The problem at this site is to cover exposed leucines and aromatic rings, spread over a short helix and several loops, while accommodating the charged side chains around them. The target is an isochorismatase family cysteine hydrolase from Lacticaseibacillus mingshuiensis, and the binder is a 77-residue helical minibinder. All structures and binding outcomes here are computed, with none measured in an assay.

Target sequence: MAHQLSNGALLSIDVQQGSRLLANLLPQTTKTQYRGMVATHQALVSAFSQSGQLAVIVTDVPPFLRQNGWFGRSLLEGEEGTDLLRLQKPTPSAFAHTDLAARLRSRGITDLFVCGFVAEDGVLNTVKDAVALGFSVTVIRDATIARNAKGRARSFAQFPRVSTTDEVLALL

Starting binder, the first lead: MREEFERRKAEIYRRLNEAFRREDPEAVRRALLELAEVEREEAKVVPGAPNPVKTPDDAVDNPVDIVRRAYERGEER

Co-folded model of the target and the binder:
């Protein structure tokens, strides 16, 4: 049976309690917009993992918050298994000092769909490393929050491809 | 001199940790702004210190960048 399936993975970046609180400090982001992003990420995670693609839920904890326990708690549901991984990154990039690249390659994954909080940092650093490692990368623009309009424009100009959630879901 | 900056930053980190646990975004903002000020002072007198947030109008706009930079310093092991 033919599928629209490619060897793809979703990387959901830093949708967690710490970033929810930090979003309150962004002058151009409302609580409604942040909650909308969380809902979109949940839909993407479910769709990727239920379609036999991979969903990777990425969180981070700065070194000085390691004992906090709250900051890194993911806001996304999903039981870890064959089609869903949870990864805590020690750096802004999901690839630096993690085994993510090895895990993706062992599954034959070539296409990455990246989104999350924020475009200028965790997302951009992850995208840069993914491209350098030879992956095809698409950023999901309506599932990605930026610090502000200027930072959004600068970071998005560096992304190799940009799609909407609906466009990405149509590929599954 | 360097030790004094590290002691000041450690106290700010402690208060920042408490602010996150309380889910108090204003306390988080205040701690991050204070950290940026300490880093700015440090950059003036300590060779090789990380650059602080540079935009005069962006200190409040860059709490995520401040957190990221502290994260990068932790990578230097």
């Amino acid at each position: 049976m033919a599928h629209q399936l490619s060897n793809g993975a979703l990387l959901s970046i830093d949708v967690q309690q710490g970033s929810r609180l930090l979003a309150n400090l962004l002058p151009q982001t409302t609580k409604t917009q942040y909650r909308g992003m969380v809902a979109t990420h949940q839909a993407l995670v479910s769709a990727f993992s239920q379609s036999g693609q991979l969903a990777v839920i990425v969180t981070d904890v700065p070194p000085f918050l390691r004992q906090n326990g709250w900051f890194g708690r993911s806001l996304l549901e999903g039981e870890e298994g064959t089609d869903l991984l949870r990864l805590q990154k020690p750096t802004p990039s999901a690839f630096a000092h993690t085994d993510l690249a090895a895990r993706l390659r062992s599954r034959g994954i070539t296409d990455l769909f990246v989104c999350g909080f924020v475009a200028e940092d965790g997302v951009l650093n992850t995208v840069k490393d993914a491209v350098a490692l030879g992956f095809s990368v698409t950023v999901i623009r309506d599932a990605t929050i930026a610090r502000n309009a200027k930072g959004r424009a600068r970071s998005f100009a560096q992304f190799p491809r940009v799609s909407t959630t609906d466009e990405v879901l149509a590929l599954l | 001199m360097r030790e004094e900056f590290e002691r000041r930053k450690a106290e700010i980190y402690r208060r920042l940790n408490e602010a996150f646990r309380r889910e108090d975004p204003e306390a988080v903002r205040r701690a991050l702004l204070e950290l940026a000020e300490v880093e700015r002072e440090e950059a003036k007198v300590v060779p090789g210190a990380p650059n602080p947030v540079k935009t005069p109008d962006d200190a409040v706009d860059n709490p995520v960048d401040i957190v990221r930079r502290a994260y990068e310093r932790g990578e230097e092991r």

The first candidate changes V to L at position 28 and L to M at position 32. Both original residues, in binder helix 2, graze target L22 and L25, and V28 also grazes target L21. Swapped into the current lead, the pair impairs predicted binding and is dropped. No reliable pose emerges, so contacts cannot explain the loss.

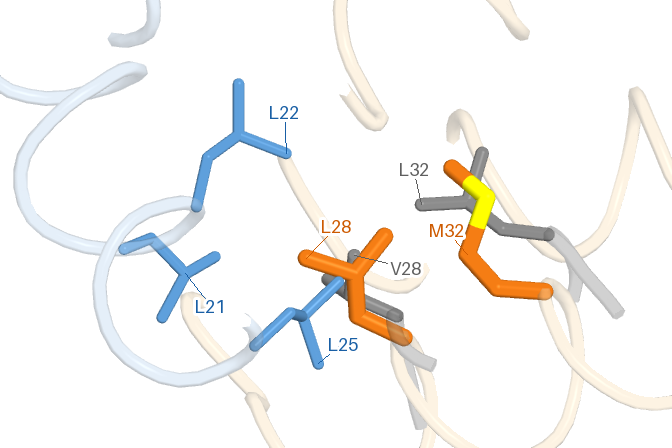
Mutations at 28 and 32 beside target L21, L22 and L25, with old side chains gray, new ones orange and target residues blue. Dashes in these pictures mark polar contacts in a single prediction; the text goes by what most predictions agree on, which may be fewer bonds.

Next comes R to N at position 68, where the helix 3 arginine lies against target P92 and salt-bridges target D121. This variant is predicted to bind about as tightly as the current lead, which stays. The asparagine touches only target D121, while binder Y71 gains a hydrogen bond to target D60. The salt bridge seems dispensable, or else compensated.

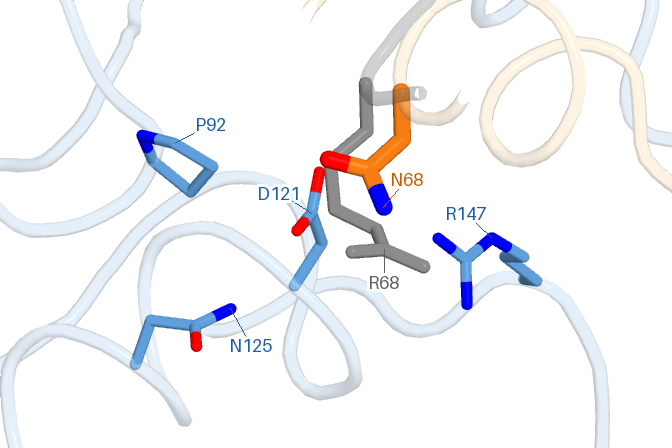
R to N at 68, with target P92, D121, N125 and R147.

Another candidate combines F to P at position 20 with R to F at position 21, in helix 1. Binder F20 nestles among target L21, L22, L65, W70 and F71, while R21 brushes target N68. The short version: likely much worse binding, so neither is kept. The complex cannot be modelled with confidence. Proline plausibly both empties a hydrophobic cluster and disrupts the helix, though its effect is not isolated.

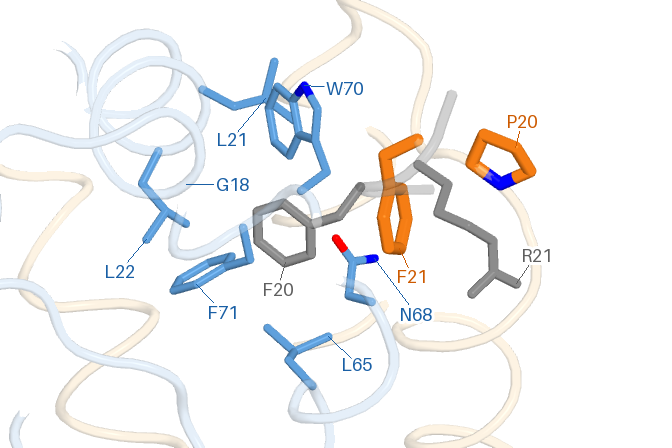
Mutations at 20 and 21, laid onto the earlier pose, near target L21, L22, L65, N68, W70 and F71.

Also in helix 1 are Y to L at position 13 and N to T at position 17. The tyrosine rests on target F64, and the asparagine touches target L65 and hydrogen-bonds to target F64 and N68. Together the mutations weaken predicted binding and are discarded. The pose is uncertain, but shorter side chains may fail to reach this loop.

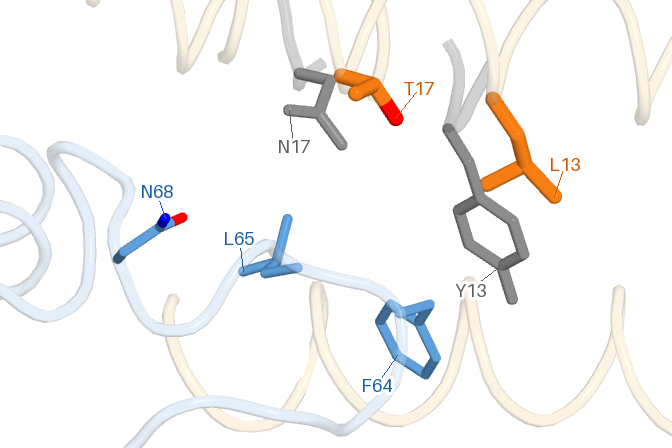
Mutations at 13 and 17, with target F64, L65 and N68.

P to V at position 25 replaces a helix 2 proline that touches target L21. The variant is expected to bind more tightly and becomes the current lead. Valine keeps that contact and adds target N24 and L25, so its branched hydrophobic side chain probably covers the target helix more fully.

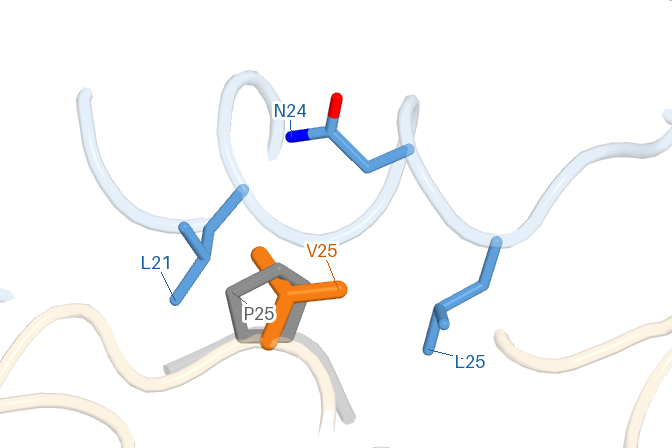
P to V at 25, with target L21, N24 and L25.

In helix 3, a candidate pairs V to T at position 60 with P to K at position 63. The valine has no consistent partner, and the proline leans on target L25. The likely result is unchanged binding, and the lead stands. Threonine finds no steady partner either and lysine only skims target L25, suggesting that the proline contact contributes little.

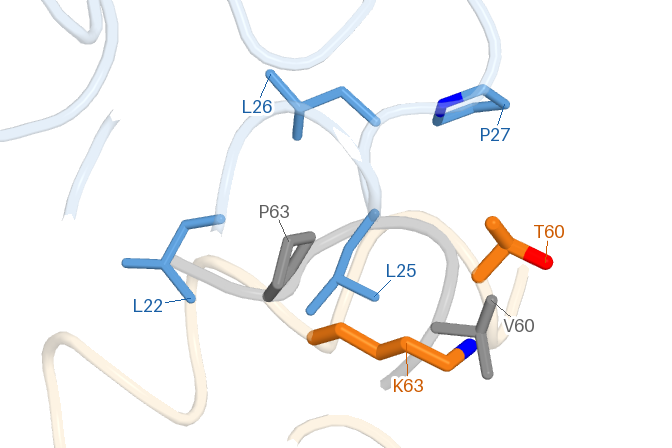
Mutations at 60 and 63, with target L22, L25, L26 and P27.

P to Y at position 63 then comes with V to F at position 64, replacing the same proline and a valine that grazes target V118 and R147. In the current lead, these boost predicted binding, and both carry forward. Binder Y63 meets target L22, P62 and F71, while binder F64 lies against target V118, D121 and R147. Binder V60 now reaches target L25 and L26, and binder D61 salt-bridges target R147. The rings probably fill space that smaller residues leave open, though their shares cannot be separated.

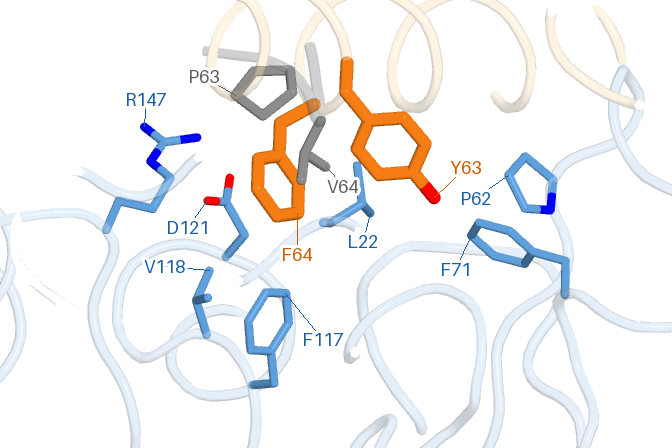
Mutations at 63 and 64, the old binder laid onto the new pose, with target L22, P62, F71, F117, V118, D121 and R147.

V to F at position 46 and N to R at position 51 alter loop residues with no steady hold on the target. This variant is predicted to bind more tightly and takes over as lead. Neither new residue makes steady contact, although binder N17 now presses against target N68 and binder E23 against target L21. Any benefit is presumably indirect, and the contacts do not reveal its cause.

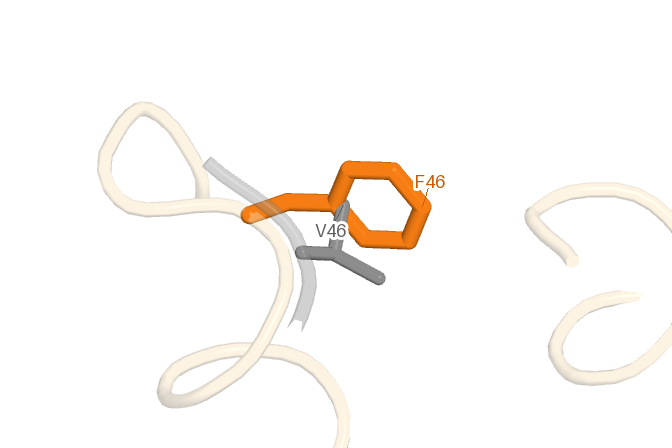
V to F at 46, the old binder laid onto the new pose, with no target residue near enough to draw.

The following candidate makes Y to F at position 63 and F to M at position 64. The tyrosine sits on target L22, P62 and F71, and the phenylalanine on target V118, D121 and R147. In brief, binding is likely much worse, and the lead is retained. Binder F63 trades target P62 for target F64 and L65, while M64 keeps only target D121. The recent packing gains at binder N17 and E23 vanish. Losing the hydroxyl at 63, the ring at 64, or both may shift the fit.

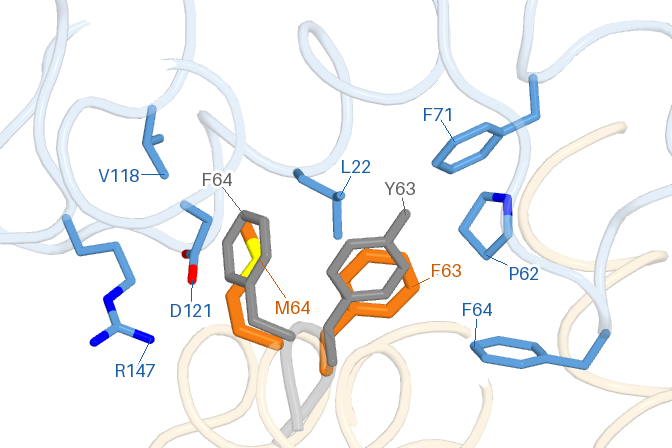
Mutations at 63 and 64, with target L22, P62, F64, F71, V118, D121 and R147.

Y to D at position 13 and R to N at position 21 replace a ring resting on target F64 and an arginine hydrogen-bonded to the backbone of target N68. Swapped in, they sharply impair predicted binding and are rejected. Binder N21 still bonds to target N68, but D13 hardly reaches target F64. A short, charged side chain is probably poor cover for that ring.

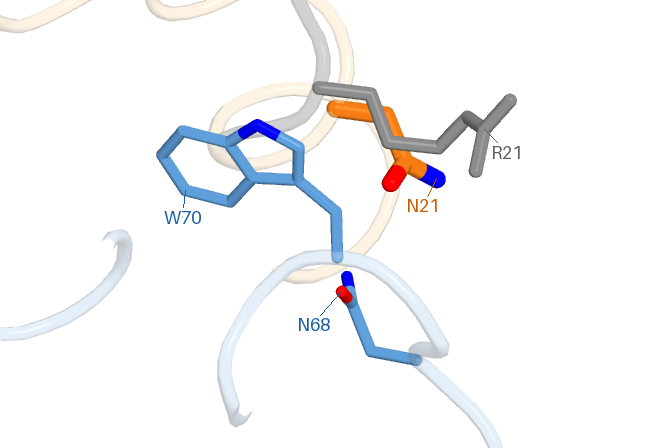
R to N at 21, with target N68 and W70.

Next are V to M at position 60, which touches target L25 and L26, and F to R at position 64, which contacts target V118, D121 and R147. This variant is expected to bind less tightly than the current lead and is set aside. Methionine shifts to target L22, L26 and F117. Arginine salt-bridges target D121 but loses target V118 and approaches the positive target R147. Repulsion and lost packing may outweigh the new charge pair.

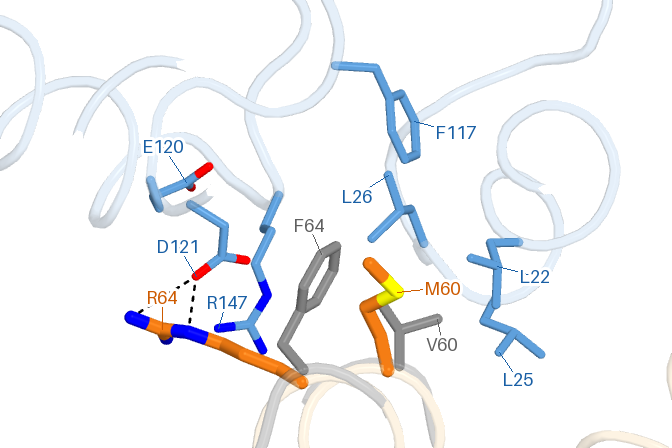
Mutations at 60 and 64, with target L22, L25, L26, F117, E120, D121 and R147.

L to F at position 32, which grazes target L22 and L25, is paired with K to E at position 54, a loop site without steady contacts. Binding is likely worse, so the lead holds. Binder F32 settles onto both leucines and E54 stays unengaged, while binder N17 loses a hydrogen bond to target N68. Added bulk might disturb the fit, but the charge reversal could also be responsible.

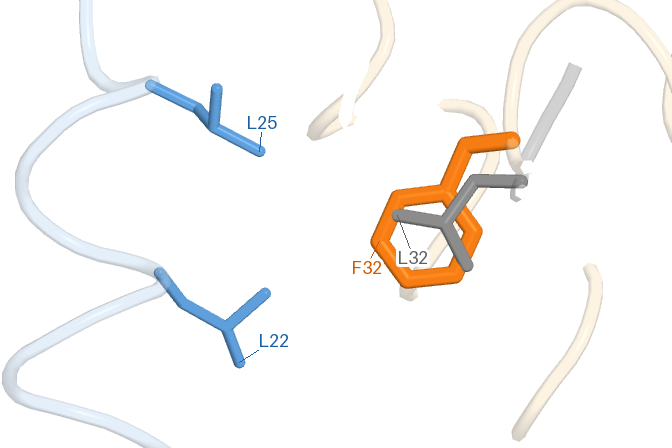
L to F at 32, with target L22 and L25.

F to W at position 64 accompanies A to V at position 70. The phenylalanine contacts target V118, D121 and R147, and the alanine contacts target P63 and F64. Introduced into the current lead, the pair reduces predicted binding and is not adopted. Both sites keep their partners and tryptophan adds target F117, yet binder E23 leaves target L21. Either larger side chain may nudge the binder out of position.

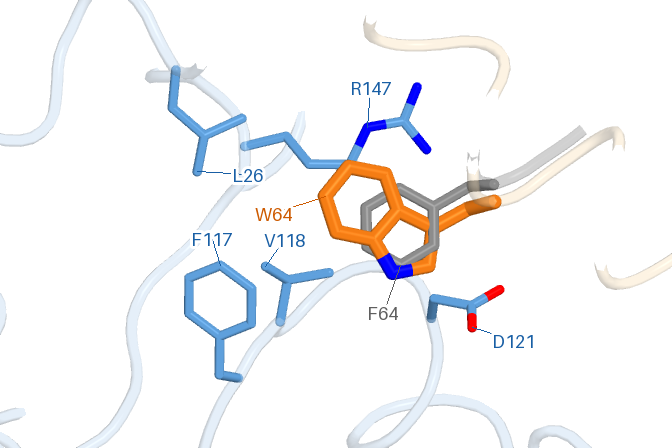
F to W at 64, with target L26, F117, V118, D121 and R147.

N to A at position 17 comes with E to H at position 23. The asparagine hydrogen-bonds to target F64 and N68, while the glutamate salt-bridges target R20 and touches target L21 and W70. This variant is predicted to bind far less tightly and is dropped. Alanine only skims the loop, histidine keeps just target W70, and packing by binder L16, F20 and Y63 thins. The lost polar bonds probably help align those hydrophobic contacts.

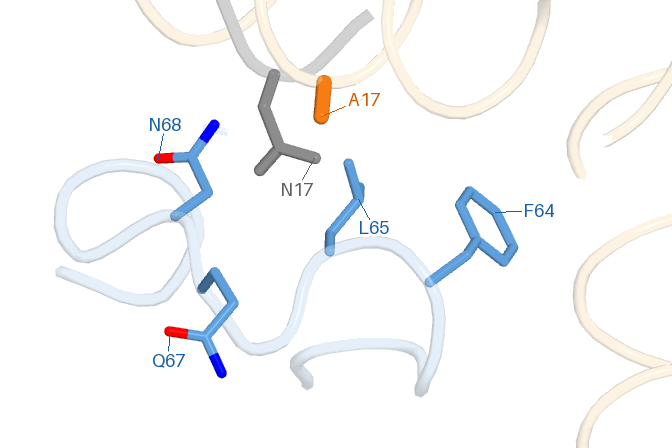
N to A at 17, with target F64, L65, Q67 and N68.

L to E at position 16 and A to Y at position 70 replace a leucine against target F64 and L65 and an alanine against target P63 and F64. The short version: likely far worse binding, and the lead is unchanged. No dependable pose is found. A charge on a hydrophobic patch and a ring in a tight space are both plausible causes.

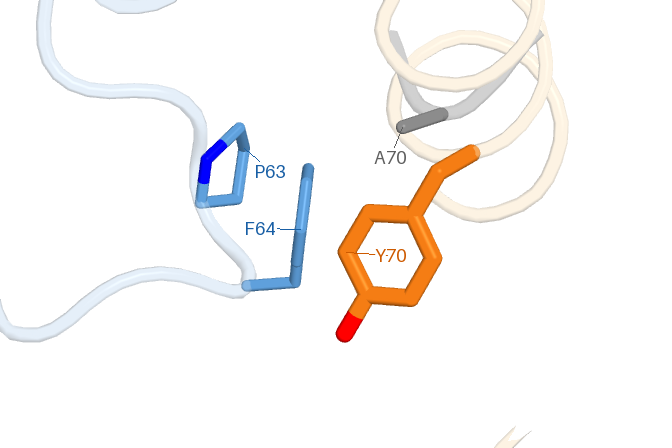
A to Y at 70, with target P63 and F64.

The best design overall carries V25, F46, R51, Y63 and F64. It has a confidently modelled interface and is predicted to bind far better than the starting binder.

Final binder: MREEFERRKAEIYRRLNEAFRREDVEAVRRALLELAEVEREEAKVFPGAPRPVKTPDDAVDNYFDIVRRAYERGEER

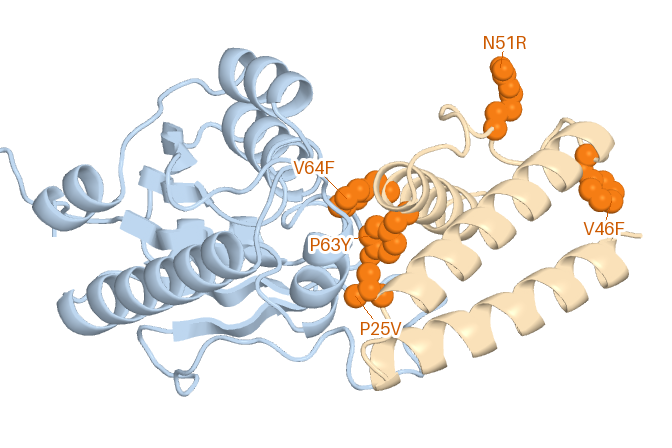
The final complex, target pale blue and binder pale orange, with side chains that differ from the start as orange spheres.

The predictions favor broad hydrophobic cover of this target. Binder Y13, L16 and a small A70 surround target F64, F20 occupies the cluster around target L22 and F71, and V25 covers the target helix. Tyrosine at 63 with phenylalanine at 64 is the best pairing tried. Polar support comes from binder N17 on the target loop, E23 with target R20, and D61 with target R147, whereas the salt bridge from binder R68 appears optional. F46 and R51 are favored together for unclear reasons.

Most cautions rest on paired mutations and are therefore tentative. The predictions argue against acidic residues at 13 or 16, proline at 20, losing the polar groups at 17 and 23, positive charge beside target R147, and extra bulk at 28, 32 or 70 or beyond phenylalanine at 64.